The binder covered a largely hydrophobic surface of a UspA-like universal stress protein from Halobacteria, where an exposed strand edge lay between helices.

Target sequence: MRSLVAIDDSDPADRALSYAAEITAAMDASLTVVHAVDPAVYDVGGSEPISSRSDADQRLIVENIADTETRGQAVLESALETIDGVDAEGELLYGDPDVAITDFADQQGFDAIFVGHQGRSRRAEAMLGSVAKAVVERATVPVTVVR

Starting minibinder, 69 residues: SPYGRNVQIYFPSESYELLKDEIRRLFPGIEVIVDEDIGGVLFPVWDEEESAKLVIFILRALEERKRAQ

This is the structural model for those sequences.
């Protein structure tokens, strides 16, 4: 039995993480904490010709990727520090969150997905945040949404 | 609201059909909502302890059915 919880740096994600850890521990299972970073945020150049790009463009692209990985890893490490009593590990994912989360769950054979109701960038008072709704729509395993 | 007070379990319709009789028997008061937009069912559970029992049951029951195949 393998559980997956998707987080960002938000209050709903913190509640989903705590709930997922409790369920996973009660089942004597393993938990993987994932955080998805969006590569579209880091793409400053679009498609590139075969010809060489400027050195400044190349350096900016590399620096943006490294900064993103550093921030994403810090989110995972902080999250892992908040949970005890469960076999837990972190994994940084790349891509649109809903696609990255559900594809990873399928490819790695996870049995359950936990997500927060809303994410960090949300101000909506909708029933589900856009990421949570998309995960529910795409997933092939049960999805528990925690408010 | 406190975490776990409003927990929603989204479940593919095909998986629900496998377990629905057991769920209705073991959790007779639980609300089940058909959500055609996502192609599944929703269990809106207000009580954290009750939600945990339902989640654990569903996950163990699905795991057992996979091993029996």
């Amino acid at each position: 039995m393998r559980s997956l919880v998707a987080i960002d740096d938000s209050d709903p994600a913190d509640r989903a993480l705590s709930y997922a850890a409790e369920i996973t521990a009660a089942m004597d299972a393993s938990l993987t904490v994932v955080h998805a970073v969006d590569p579209a945020v880091y793409d400053v150049g679009g498609s590139e010709p075969i010809s060489s790009r400027s050195d400044a463009d190349q350096r900016l692209i590399v620096e943006n990727i490294a900064d993103t990985e550093t921030r994403g890893q810090a989110v995972l490490e902080s999250a892992l520090e908040t949970i005890d009593g469960v076999d837990a590990e972190g994994e940084l994912l790349y891509g649109d969150p809903d696609v990255a989360i559900t594809d990873f769950a399928d490819q790695q054979g996870f049995d359950a997905i936990f997500v927060g109701h809303q994410g960090r960038s949300r101000r909506a008072e909708a029933m589900l945040g856009s990421v949570a709704k998309a995960v529910v729509e795409r997933a092939t395993v049960p999805v528990t949404v925690v408010r | 609201s406190p975490y776990g007070r409003n927990v929603q379990i989204y479940f593919p319709s095909e998986s629900y059909e496998l377990l629905k009789d057991e769920i209705r028997r073991l959790f007779p008061g639980i609300e089940v909502i058909v959500d055609e937009d996502i192609g599944g069912v929703l269990f809106p559970v207000w009580d954290e302890e009750e939600s945990a029992k339902l989640v654990i049951f569903i996950l163990r029951a699905l795991e057992e059915r996979k091993r029996a195949q």

The binder's first strand paired with the backbone of target V143 and V145, while its second helix lay across target Y19, I23, M27 and F114. All structures and outcomes were computed rather than measured, each effect coming from a comparison of predicted interfaces. Every design was made from the running best, initially the starting sequence, and judged against it. Substitutions always refer to the binder.

## Design 1: Y10V+L59F

Predicted binding after Y10V+L59F was far worse than that of the running best. Binder V10 kept the tyrosine's backbone hydrogen bond to target V143 and its packing against V136 and V145. On the helix, F59 added target I23 and F114 to the leucine's partners, M1, M27, A112 and P142. A smaller strand residue or a crowded helix could have been responsible, but the two effects were not separated.

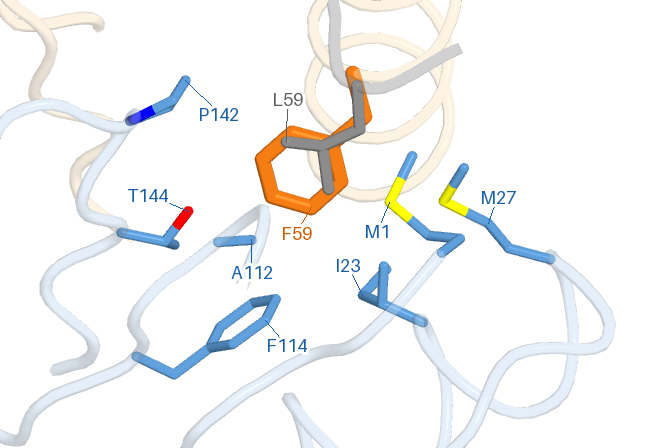
L59F among target M1, I23, M27, A112, F114 and P142, with the old side chain gray, the new one orange and target residues blue. Dashes in these pictures mark polar contacts in a single prediction; the text follows the consensus of the predictions, so the two can differ.

## Design 2: F11N+L62F+E63Y

Introduced into this binder, F11N+L62F+E63Y was a neutral change for predicted binding. On the strand, N11 only grazed target P142, against which the phenylalanine had rested. On the helix, F62 reached target V141 as well as P142, and Y63 reached target D111 as well as M1. The added aromatic packing may have offset the loss on the strand.

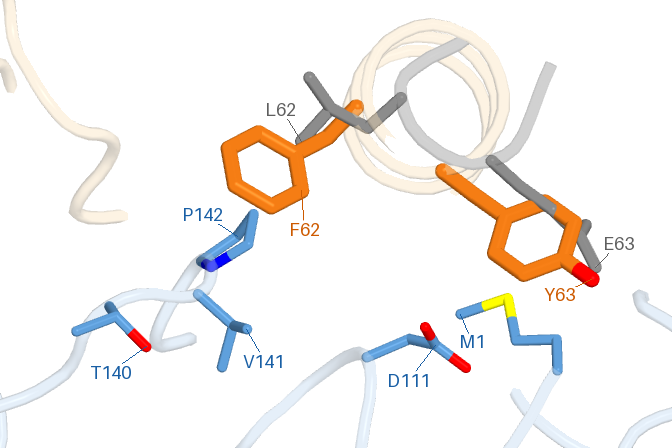
L62F and E63Y beside target M1, D111, V141 and P142.

## Design 3: Y3F+I56L

For Y3F+I56L, computed binding to the target was steady. Binder loop position 3 lost only a faint contact with target R15 and R147. Helix residue L56 kept the isoleucine's contacts with target I23 and M27 and added A26, suggesting that this nonpolar patch accepted either isomer.

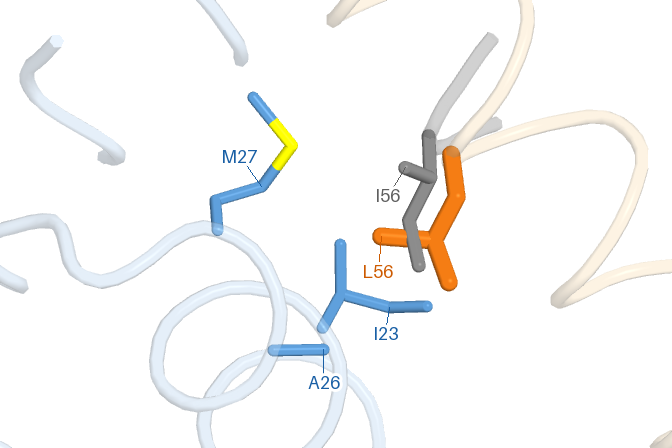
I56L with target I23, A26 and M27.

## Design 4: N6T+E48L

With N6T+E48L in place, the binder was predicted to bind the target about as before. Binder N6 had leaned against target R147, whereas T6 formed hydrogen bonds with it, including one between backbones. L48 stayed against target Y19 and removed a negative charge from the vicinity of target E22. Both changes looked chemically favorable, and the contacts did not explain the lack of gain.

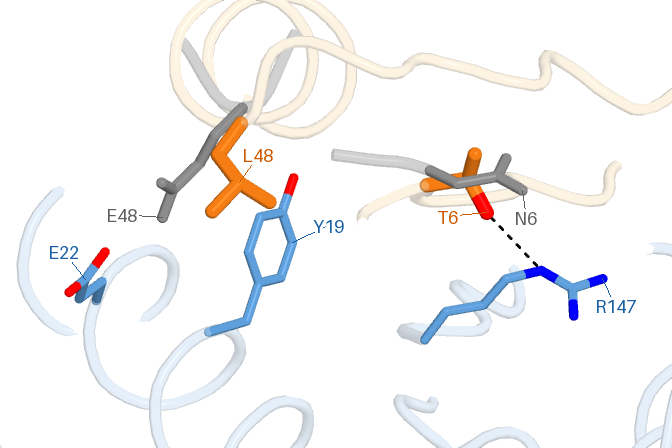
N6T and E48L with target Y19, E22 and R147.

## Design 5: Q8G+V55L

The Q8G+V55L variant was predicted to bind the target better, and it became the running best. Binder G8 retained the backbone pairing with target V145 but lost the glutamine's hydrogen bond to R147. On the helix, V55 had rested on target F114, while the longer L55 also reached I23 and T144. Fuller occupation of this hydrophobic pocket was a plausible cause, although neither substitution was made alone.

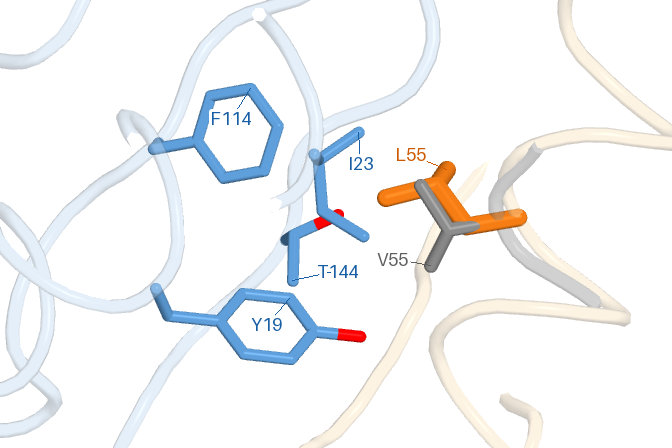
V55L among target Y19, I23, F114 and T144.

## Design 6: R5V+R60L+E63V

Modelled binding after R5V+R60L+E63V fell far below that of the running best. Binder positions 5 and 63 made only marginal contacts before and after. R60 had skimmed target A26 and M27, but L60 settled against M27, A112 and P142, the patch used by binder L59. This suggested that a second leucine had drawn the helix out of its earlier position.

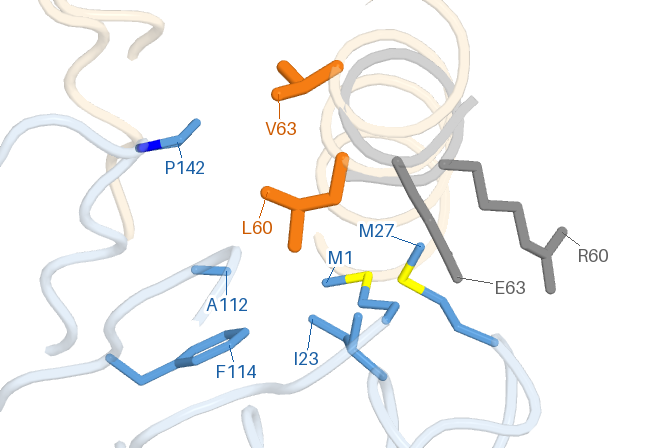
R60L and E63V near target M27, A112 and P142, with the old binder superimposed on the new pose.

## Design 7: I9L

I9L was a setback for predicted binding. Both residues at this strand position lay only lightly against target V143 and T144, with leucine also brushing P142. Binder P12 gained contact with target T140, but binder L55 lost target T144. The β-branched isoleucine, well suited to a strand, may have helped to position its neighbors.

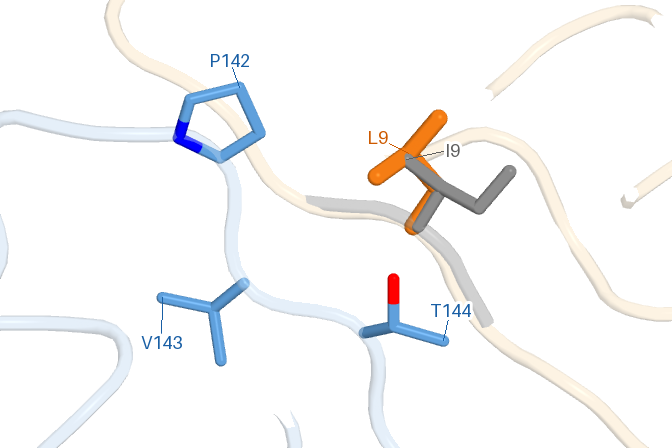
I9L beside target P142, V143 and T144.

## Design 8: L55I

For L55I, predicted binding to the target was lower. Leucine had fitted against target I23, F114 and T144, whereas isoleucine made only glancing contact with Y19, I23 and T144. Because the two are alike in size and hydrophobicity, this single substitution pointed to shape: branching next to the backbone, as in the original valine, seemed to suit the pocket less well.

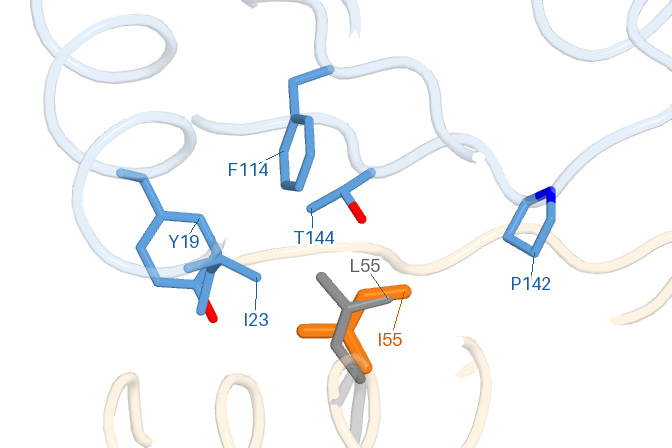
L55I with target Y19, I23, F114 and T144.

## Design 9: I9Q

Once I9Q was introduced, the binder was expected to hold the target far more loosely. In place of isoleucine's light contact, glutamine pressed against target T144 and formed a hydrogen bond with it. Meanwhile, binder L55 lost target T144 and binder L59 lost target M27. As with I9L, the cost appeared to lie in disturbed helix packing, perhaps compounded by a polar amide in nonpolar surroundings.

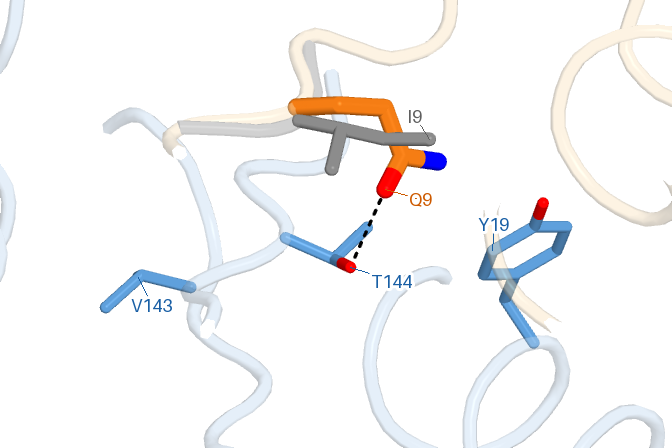
I9Q near target Y19, V143 and T144.

## Design 10: V7M+I38K

The V7M+I38K variant was computed to bind the target less well. On the strand, M7 kept the valine's contact with target Y19 and added V146. In the loop, I38 had covered target V136 and E137, but K38 retained only E137, forming no salt bridge despite the opposite charges. Losing nonpolar cover of V136, or losing a strand-favoring valine, could have accounted for the decline.

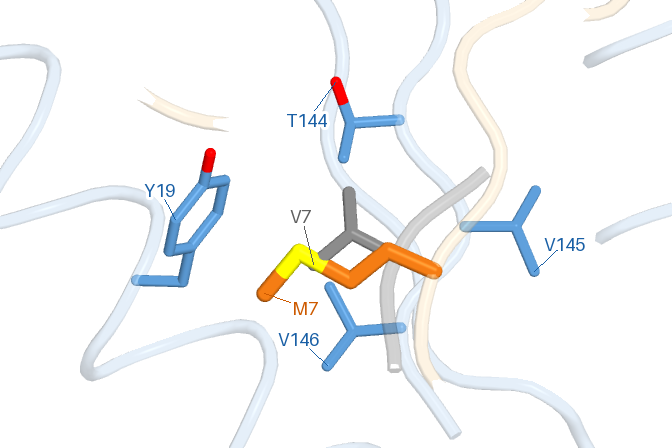
V7M with target Y19, T144, V145 and V146.

## Design 11: G40K

Predicted binding after G40K was better than that of the running best, and the substitution was carried forward. The glycine in the binder's third strand had made no stable target contact. Lysine lay against target E137 and formed hydrogen bonds with the backbone of V136 and A139. Its long side chain apparently bridged a gap to the end of a target helix, where backbone carbonyls are often free to accept such bonds.

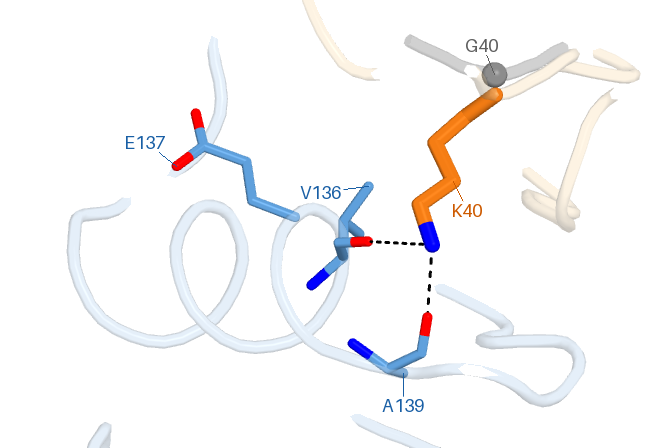
G40K beside target V136, E137 and A139.

## Design 12: I38V+K40L+E63N

I38V+K40L+E63N was neutral for modelled binding. Shortening binder I38 removed its contact with target E137, and position 63 remained peripheral. L40 gave up the lysine's hydrogen bonds but rested on target V136. Nonpolar packing thus seemed able to stand in for those bonds, at least in this combination.

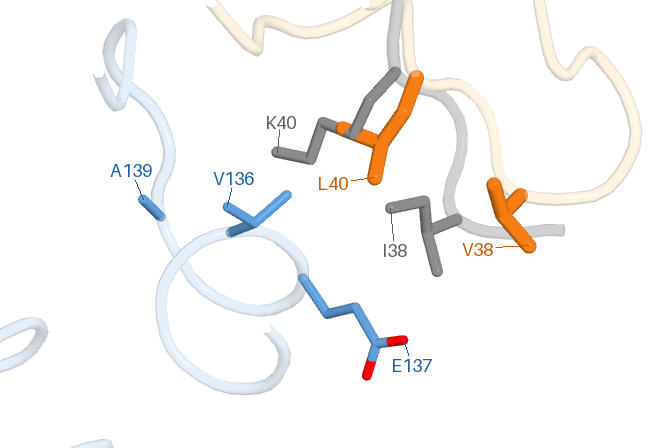
K40L and I38V with target V136, E137 and A139.

## Design 13: G8M+Y10L+K40M

For G8M+Y10L+K40M, computed binding was lower. Binder M8 and L10 preserved the strand pairing, but L10 lost the tyrosine's contact with target V145 while keeping V136. M40 only brushed target V136 and A139, offering neither lysine's hydrogen bonds nor leucine's packing. Either loss could have contributed.

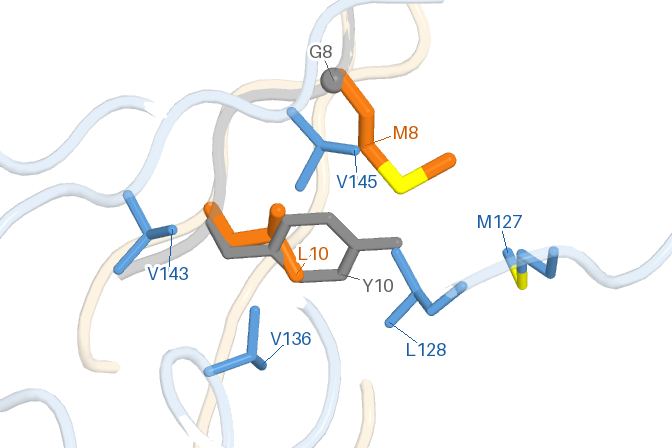
Y10L and G8M among target M127, L128, V136, V143 and V145.

## Design 14: N6Y+G8Q+F11I

With N6Y+G8Q+F11I, the binder was predicted to bind more tightly, and this design became the running best. Binder Y6 and Q8 kept the backbone hydrogen bonds to target R147 and V145, respectively, and I11 replaced phenylalanine against target P142. These unchanged contacts did not explain the gain, although replacing asparagine and glycine may have stabilized the strand. The return of Q8 also hinted that glycine had not driven the gain in design 5.

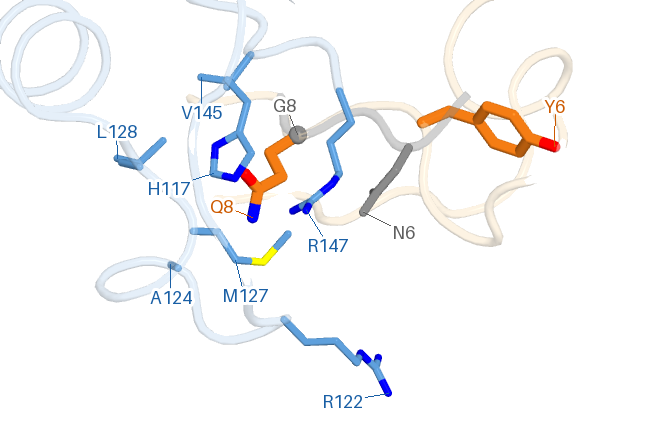
G8Q and N6Y near target A124, M127, L128, V145 and R147.

## Design 15: L55F+L62K

The L55F+L62K variant was predicted to bind the target worse. Binder F55 kept target I23 and F114 but exchanged T144 for M27 and A112, while K62 largely lost the leucine's contact with target P142. Along the same helix, binder A52 and R60 lost hydrogen bonds to target Y19 and A26, and binder I56 lost target I23. The bulky ring may have displaced the helix, though the lysine could also have been responsible.

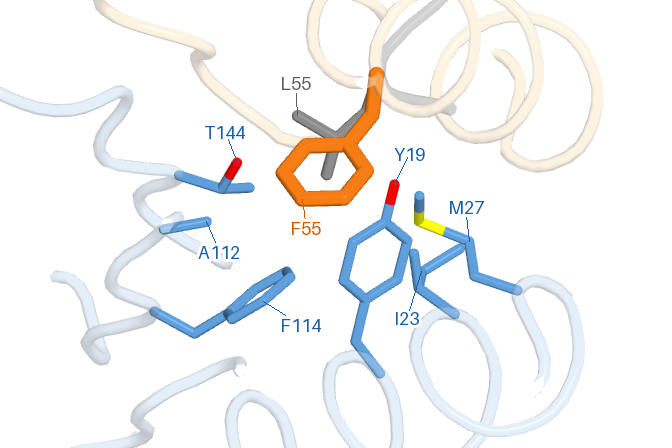
L55F among target Y19, I23, M27, A112, F114 and T144.

## Design 16: Y10F

Predicted binding after Y10F was on par with that of the running best, which was retained. Phenylalanine lost the contact with target L128 but preserved packing against V136 and V145 and the backbone bond to V143. The tyrosine hydroxyl therefore appeared dispensable.

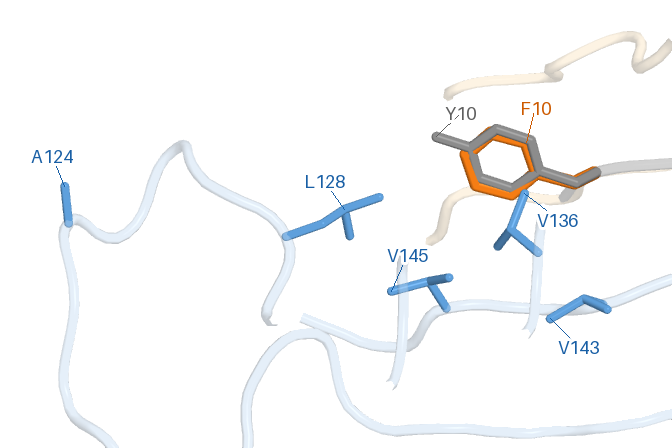
Y10F with target A124, L128, V136, V143 and V145.

## What the predictions favored

Design 14 was the best overall, carrying N6Y+F11I+G40K+V55L relative to the start. Its predicted binding was far better than that of the starting design, and its interface was modelled with confidence.

Final sequence: SPYGRYVQIYIPSESYELLKDEIRRLFPGIEVIVDEDIGKVLFPVWDEEESAKLLIFILRALEERKRAQ

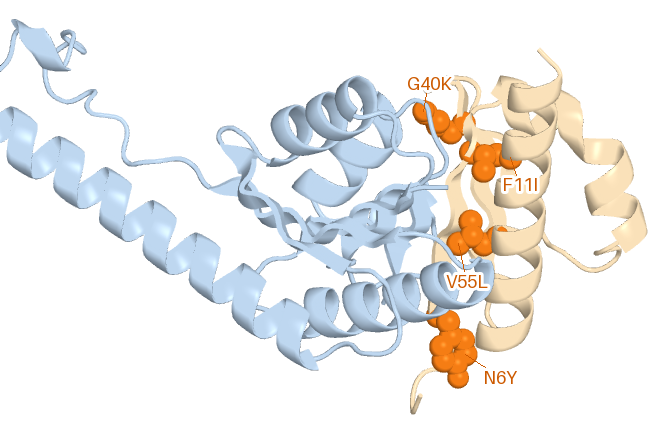
The final complex, with the target pale blue, the binder pale orange and side chains that differ from the start shown as orange spheres.

The predictions favored a binder that paired a strand with the target's exposed edge and laid a hydrophobic helix beside it. Binder positions 6, 8 and 10 supplied backbone bonds to target R147, V145 and V143. An aromatic ring was preferred at position 10 and isoleucine at position 9, despite the latter's slight direct contact. Position 40 benefited from a side chain that engaged target V136, whether through lysine's hydrogen bonds or, apparently, leucine's packing.

On the helix, the predictions favored leucine at position 55 against target I23, F114 and T144, isoleucine or leucine at 56, leucine at 59, and a nonpolar residue at 62 against target P142. They disfavored leucine or glutamine at 9 and β-branching at 55. On the weaker evidence of combined substitutions, they also argued against phenylalanine at 55 or 59, smaller aliphatic residues at 10, leucine at 60, and lysine at 38 or 62. Added contacts alone were a poor guide to predicted binding, particularly when they came at the expense of the helix's existing fit.